# Side-chain variation in a minibinder against a hemerythrin-like protein

The target is a hemerythrin-like domain-containing protein from Bacillales.

Target sequence: MSGPSLRKLEAHRSIHHGAFVEAKRLTELLETLYTDGRYEHAAEVADALAEHWEKRIIAHAEAEEEGFYREKAEERKELSETIAQLKRDHDMMRTLIAEIRQRLSEQIDREVLTRFHALLHINRIHSADEEALLF

Starting binder sequence: MTLRERIRDELLKAVDDAQAKAEELLKEYRAYMEKTYGKEKSAKIVQFVIENVRFAFRIKKVFIRYALD

Predicted structure:
Amino acid sequence: MSGPSLRKLEAHRSIHHGAFVEAKRLTELLETLYTDGRYEHAAEVADALAEHWEKRIIAHAEAEEEGFYREKAEERKELSETIAQLKRDHDMMRTLIAEIRQRLSEQIDREVLTRFHALLHINRIHSADEEALLF
Amino acid sequence: MTLRERIRDELLKAVDDAQAKAEELLKEYRAYMEKTYGKEKSAKIVQFVIENVRFAFRIKKVFIRYALD
């Protein structure tokens, strides 16, 4: 077993875990504020959470598509379908984030929170699949 | 002013002070990276580090501002 390969997997897991935990904590705070009727505060938290998805999670996904996924597909052609499915997960996340931003430009509502909850589940499943199938 | 409000305000001030110090260090970091590796080679990594540090402070302030209420 190669130490560099194991460390690469652990680094991916660490990045995924950190980003997920932060998103989950912000989603929980957002839910509390929204349920309590504190809509202006909820909107501010939602903006911060959307930035988290845009700047940290999606940027990581774009880096994967430009490098890691391309390299894996070239090394192991049998992974091409799996990589396409993993890219599809990224597309779903980008779509949900765009819908959130569109709605936030007007006002926060339950549909914003629903989409943040969906992002958490998609990201969790995606990260687990990526880690299990590409390493 | 309530005790909770005073604690929130003092914590936010402490975080703001820490961020000001971090912003000065980030300027030095950018200058070092640009001098050492050139603007083009350093641009993406420097921006990534700066954005992550700034975002970490934003998140800390969001929790202090709203979770203590």

All structures and binding effects here are model predictions, and experiments might show something different.

## Candidate 1: N52->W, F55->E and Y66->L

With N52->W, F55->E and Y66->L installed, the binder is predicted to be inferior to the starting design, which is retained. Originally, binder N52 grazes target R56, F55 lies against target E51, H52 and R56, and Y66 covers target L29, L33, H41, E44 and V45. The candidate cannot be placed reliably. A carboxylate beside target E51 may be unfavorable, but the mutations' effects cannot be separated.

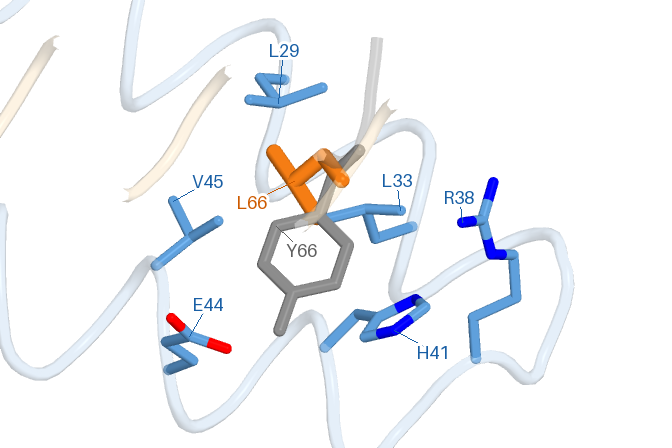
Y66->L near target L29, L33, H41 and E44, with the old side chain gray, the new one orange and target residues blue. Dashes in these pictures mark polar contacts in a single prediction; the text follows the consensus of the predictions, so the two can differ.

## Candidate 2: F55->V

Were the binder to take on F55->V, the expected result would be a large improvement in binding. Valine, on the binder's second helix, keeps the contacts with target E51, H52 and R56 and adds K55. Binder F48, E51 and N52 now settle against target A59, K55 and R56, respectively, while binder F63 loses target L29. The smaller side chain probably lets the helix seat more closely. This becomes the best design so far.

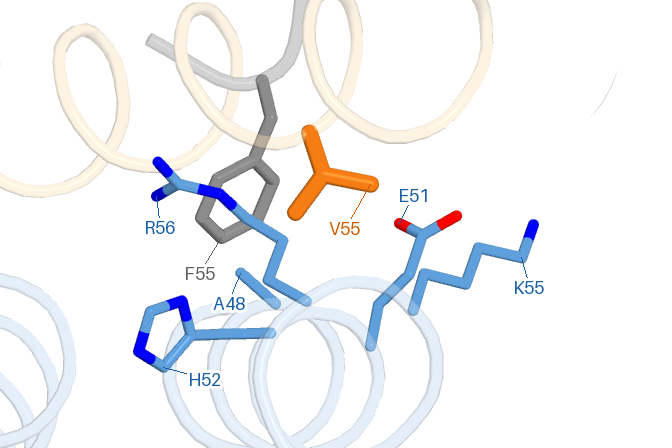
F55->V beside target E51, H52, K55 and R56.

## Candidate 3: V55->Y, R65->N and D69->Y

Relative to the best design so far, V55->Y, R65->N and D69->Y are predicted to be highly detrimental to binding. No dependable bound structure emerges. The mutations return an aromatic ring to position 55 and remove the charges that pair binder R65 with target E44 and binder D69 with target R38. Any of these changes could contribute.

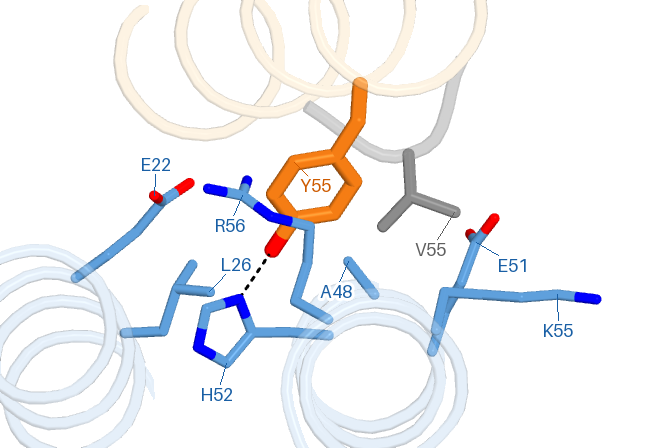
V55->Y among target E51, H52, K55 and R56.

## Candidate 4: F48->Y

The modelled interface after F48->Y is plausibly as stable as before. Either ring rests against target A59, so the added hydroxyl appears to offer little. The binder keeps F48.

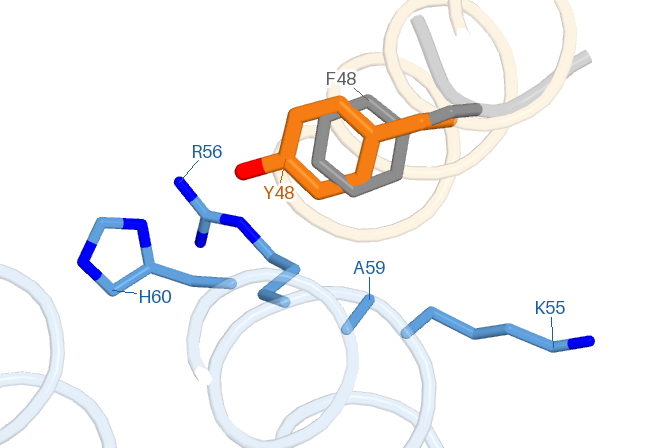
F48->Y near target R56, A59 and H60.

## Candidate 5: I59->Y

With I59->Y installed, the design is expected to prove an inferior binder. Isoleucine touches target L26, A48 and H52, whereas tyrosine keeps L26 and exchanges the others for E22. The long, flat ring may fit poorly where an aliphatic side chain nestles between target helices. Binder I59 stays.

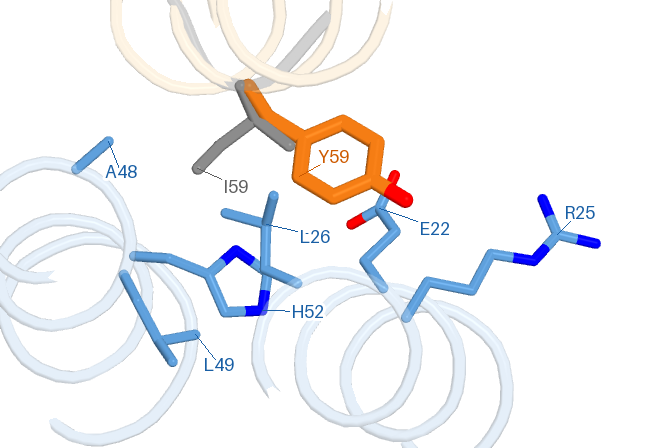
I59->Y among target E22, L26, A48 and H52.

## Candidate 6: D69->E

Were the binder to adopt D69->E, predicted binding would be essentially unchanged. Both acids form a salt bridge from the binder's C-terminus to R38 in a target loop, where flexibility presumably absorbs the extra methylene. Aspartate is retained.

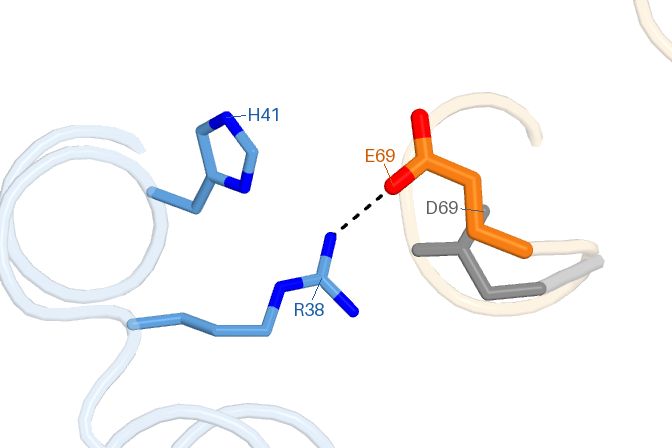
D69->E beside target R38 and H41.

## Candidate 7: E51->L, N52->G and I59->M

Together, E51->L, N52->G and I59->M are computed to be neutral for binding. Binder position 51 draws away from target K55, and glycine gives up the hydrogen bond to target R56. Methionine trades target A48 for E22, and binder F48 gains target H60. Gains may offset losses, or all may be minor. None of the mutations is carried forward.

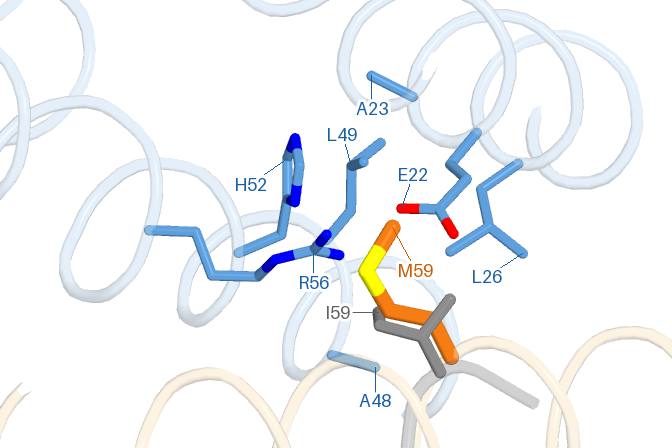
I59->M near target E22, L26, H52 and R56.

## Candidate 8: I59->M

After I59->M alone, the predicted interface is about as stable as before. Methionine again meets target E22, L26 and H52, while binder V62 exchanges target V45 for L26. A flexible nonpolar chain seems an adequate substitute without offering an advantage, so isoleucine remains.

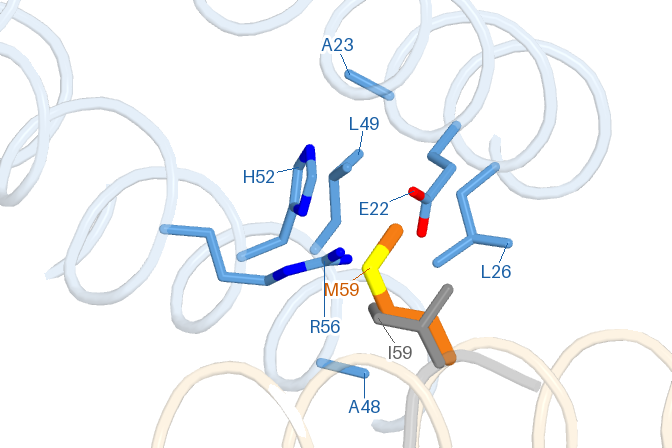
I59->M among target E22, L26, A48 and H52.

## Candidate 9: N52->H, R58->V and Y66->F

With N52->H, R58->V and Y66->F in place, the binder is predicted to be far inferior, and its position on the target is uncertain. In the best design so far, binder N52 hydrogen-bonds to target R56, R58 forms salt bridges with target D47 and E51, and Y66 hydrogen-bonds to target E44. Disturbing these polar links together may be too costly.

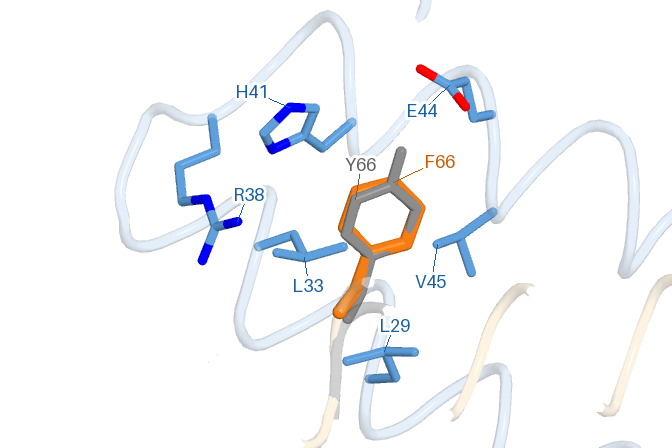
Y66->F near target L29, L33, H41 and E44.

## Candidate 10: R58->M, V62->E and A67->G

Were the binder to take on R58->M, V62->E and A67->G, a large loss of binding would be expected. No reliable complex is obtained. Methionine cannot form the salt bridges to target D47 and E51, and glutamate puts charge where binder V62 meets the nonpolar target V45 and A48. Binder A67 only brushes target L29, but glycine there could weaken the helix.

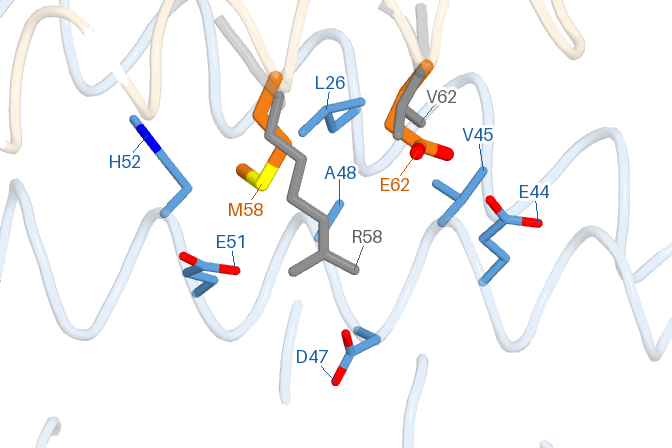
R58->M and V62->E facing target V45, D47, A48 and E51.

## Candidate 11: E51->D, V55->L and F63->Q

The combination of E51->D, V55->L and F63->Q is predicted to be detrimental relative to the best design so far. Leucine keeps target E51 and R56 but loses H52 and K55. Aspartate scarcely reaches target K55, and glutamine only skims target R25, L26 and L29. Binder F48 leaves target A59, and binder N52 lies less closely against target R56 despite a new backbone hydrogen bond. Leucine may partly undo the seating that valine allows, although its effect is not isolated.

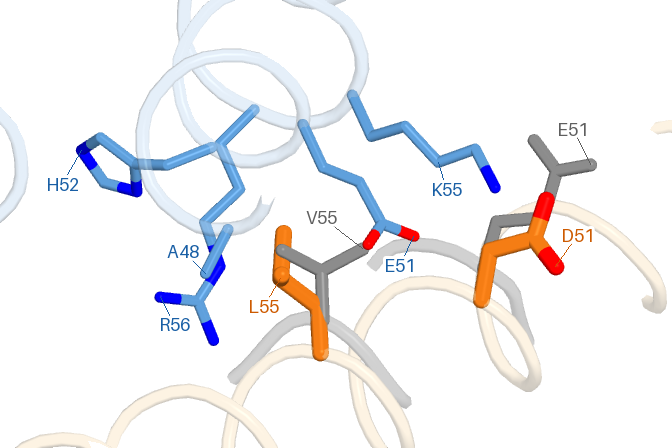
V55->L and E51->D near target H52, K55 and R56.

## Candidate 12: F63->R

The computed interface after F63->R is plausibly no more or less stable. Arginine preserves the contacts with target R25 and L26, probably through its aliphatic stem, although its charge comes close to that of R25. An aromatic ring seems unnecessary here, but the best design so far is unchanged.

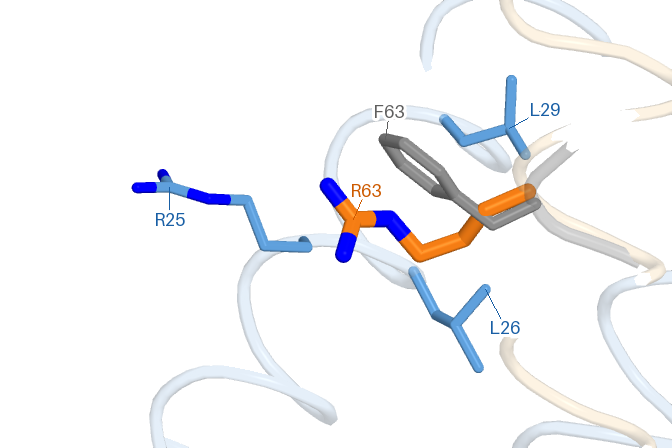
F63->R beside target R25, L26 and L29.

## Candidate 13: R58->Y, F63->R and Y66->V

With R58->Y, F63->R and Y66->V installed, the design is predicted to prove a superior binder. Tyrosine replaces the salt bridges at position 58 with a hydrogen bond to target D47 and lies across D47, A48 and E51. Valine covers less than the former Y66, retaining target L33 and H41, and adds a backbone hydrogen bond to target R38. Binder R63 makes only glancing contact.

Elsewhere, binder F48 gains target H60, binder V62 gains target E44, and binder D69 swaps its salt bridge with target R38 for a hydrogen bond to H41. Since F63->R alone appears neutral, the benefit may come from redistributing bulk between positions 58 and 66, though neither is tested singly. All three mutations enter the best design so far.

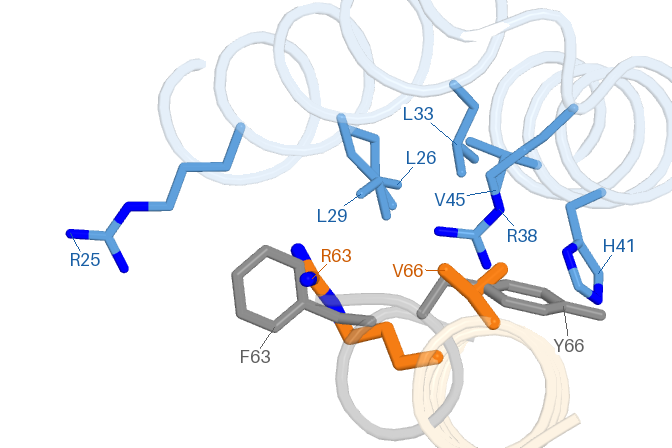
Y66->V and F63->R near target R25, L29, L33, R38 and H41.

## Candidate 14: F48->K, V55->L and V66->I

Were the binder to acquire F48->K, V55->L and V66->I, the predicted result would be a severe loss of binding. Binder F48 lies against target R56, A59 and H60, whereas lysine finds no lasting partner. The binder also sits differently: its L55 meets target H41, and its I66 meets target E51, H52 and K55. These contacts reflect a rearranged complex and say little about each side chain's fit at its original site.

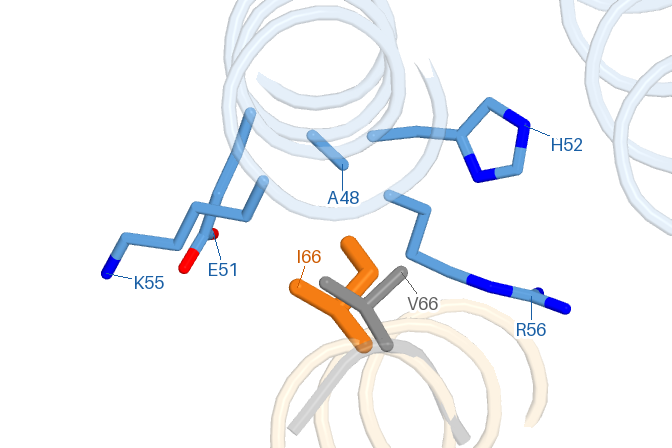
V66->I near target E51, H52 and K55, with the old binder laid onto the new pose.

## Candidate 15: V55->R, I59->V and R65->M

Against the best design so far, V55->R, I59->V and R65->M are expected to be strongly detrimental to binding. The bound arrangement is unresolved. Arginine brings bulk and positive charge toward target K55 and R56, valine shortens the side chain that reaches target E22 and L26, and methionine cannot pair with the charge of target E44. Each is a possible liability.

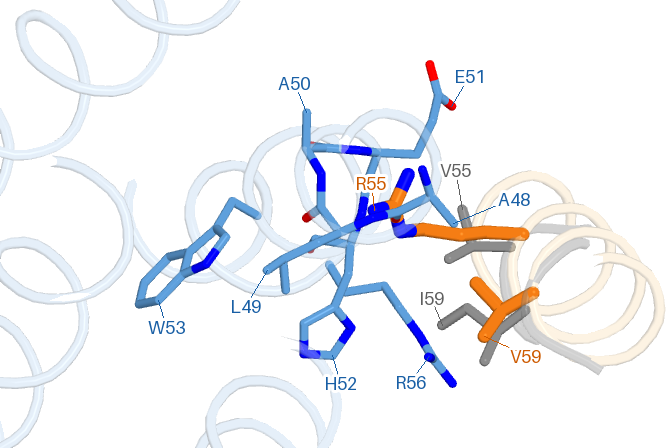
V55->R and I59->V near target A48, E51, H52 and R56, with the candidate laid onto the earlier design's pose.

## Candidate 16: R65->I

The modelled interface after R65->I is plausibly far less stable. The salt bridge with target E44 disappears, and isoleucine ends up in faint contact with target E22 and R56, elsewhere on the surface. So large an effect from one mutation suggests that the ion pair helps hold the helix in register. Binder R65 is kept.

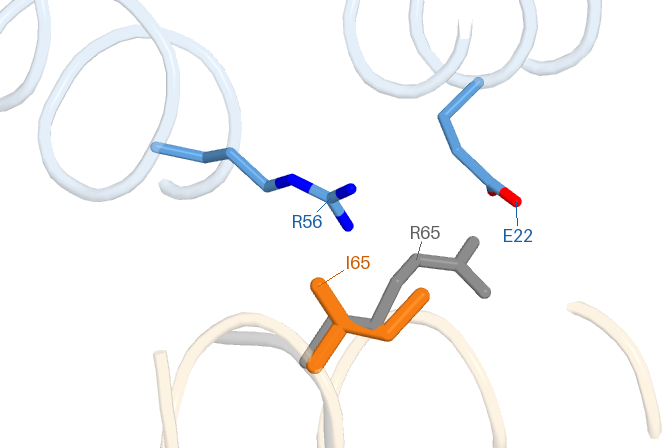
R65->I near target E22 and R56, with the old binder laid onto the new pose.

## Candidate 17: E51->D

With E51->D installed, the binder is expected to be equivalent. The shorter acid still lies against target K55, and binder N52 gains a backbone hydrogen bond to target R56 without evident benefit. Either acid seems to suit the neighboring lysine, and glutamate is retained.

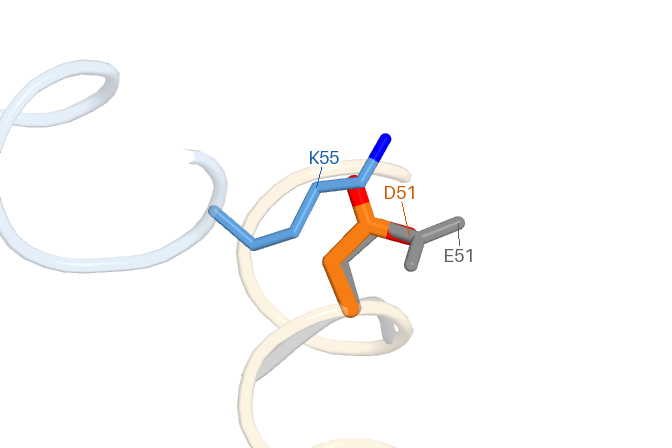
E51->D beside target K55.

## Candidate 18: F48->Y, Y58->F and I59->L

Were the binder to take on F48->Y, Y58->F and I59->L, computed binding would fall sharply. No trustworthy placement is found, so contacts cannot explain the size of the loss. Phenylalanine lacks the hydroxyl to bond with target D47, and leucine alters the branching beside target E22 and L26. F48->Y appears neutral in an earlier background, which casts suspicion on the other two mutations without separating them.

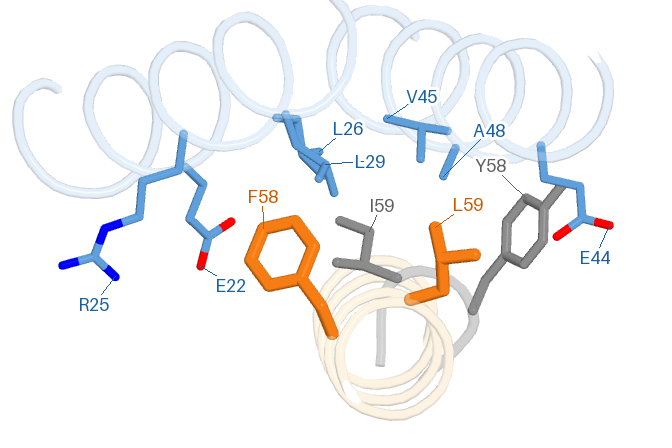
I59->L and Y58->F near target E22, L26, E44 and A48.

## The final design

The best design overall is candidate 13, which carries F55->V, R58->Y, F63->R and Y66->V. It is predicted to bind far better than the starting design, and its interface is modelled with confidence.

Final binder sequence: MTLRERIRDELLKAVDDAQAKAEELLKEYRAYMEKTYGKEKSAKIVQFVIENVRVAFYIKKVRIRVALD

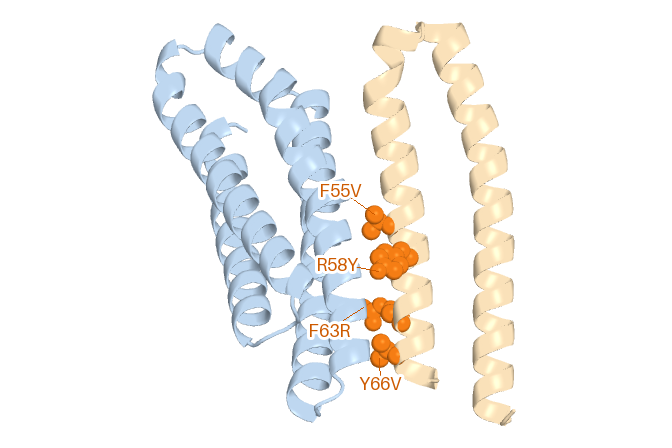
The whole final complex, with the target pale blue, the binder pale orange and side chains that differ from the start as orange spheres.

## What the target wants from a binder

The predictions favor one closely seated helix with a largely nonpolar face and salt bridges toward either end, from binder K44 to target E66 and from binder R65 to target E44. Single mutations give the clearest support to a compact valine at binder position 55, against target E51, H52, K55 and R56, and to arginine at 65. At binder position 59, isoleucine or methionine suits the surface around target L26.

Tyrosine at binder position 58, bonded to target D47, and valine at 66, against target L33 and H41, are favored as part of a combination. Binder F48 near target A59, N52 at target R56 and V62 at target V45 fill out the face. The periphery is more tolerant, accepting either acid at binder positions 51 and 69, either phenylalanine or tyrosine at 48, and either phenylalanine or arginine at 63.

The predictions disfavor aromatic bulk at binder positions 55 and 59 and loss of the positive charge at 65. Larger or charged replacements for V55 and an acid at 62 also warrant caution, although that evidence comes from combined mutations. Even conservative substitutions, when made together, can sharply reduce predicted binding.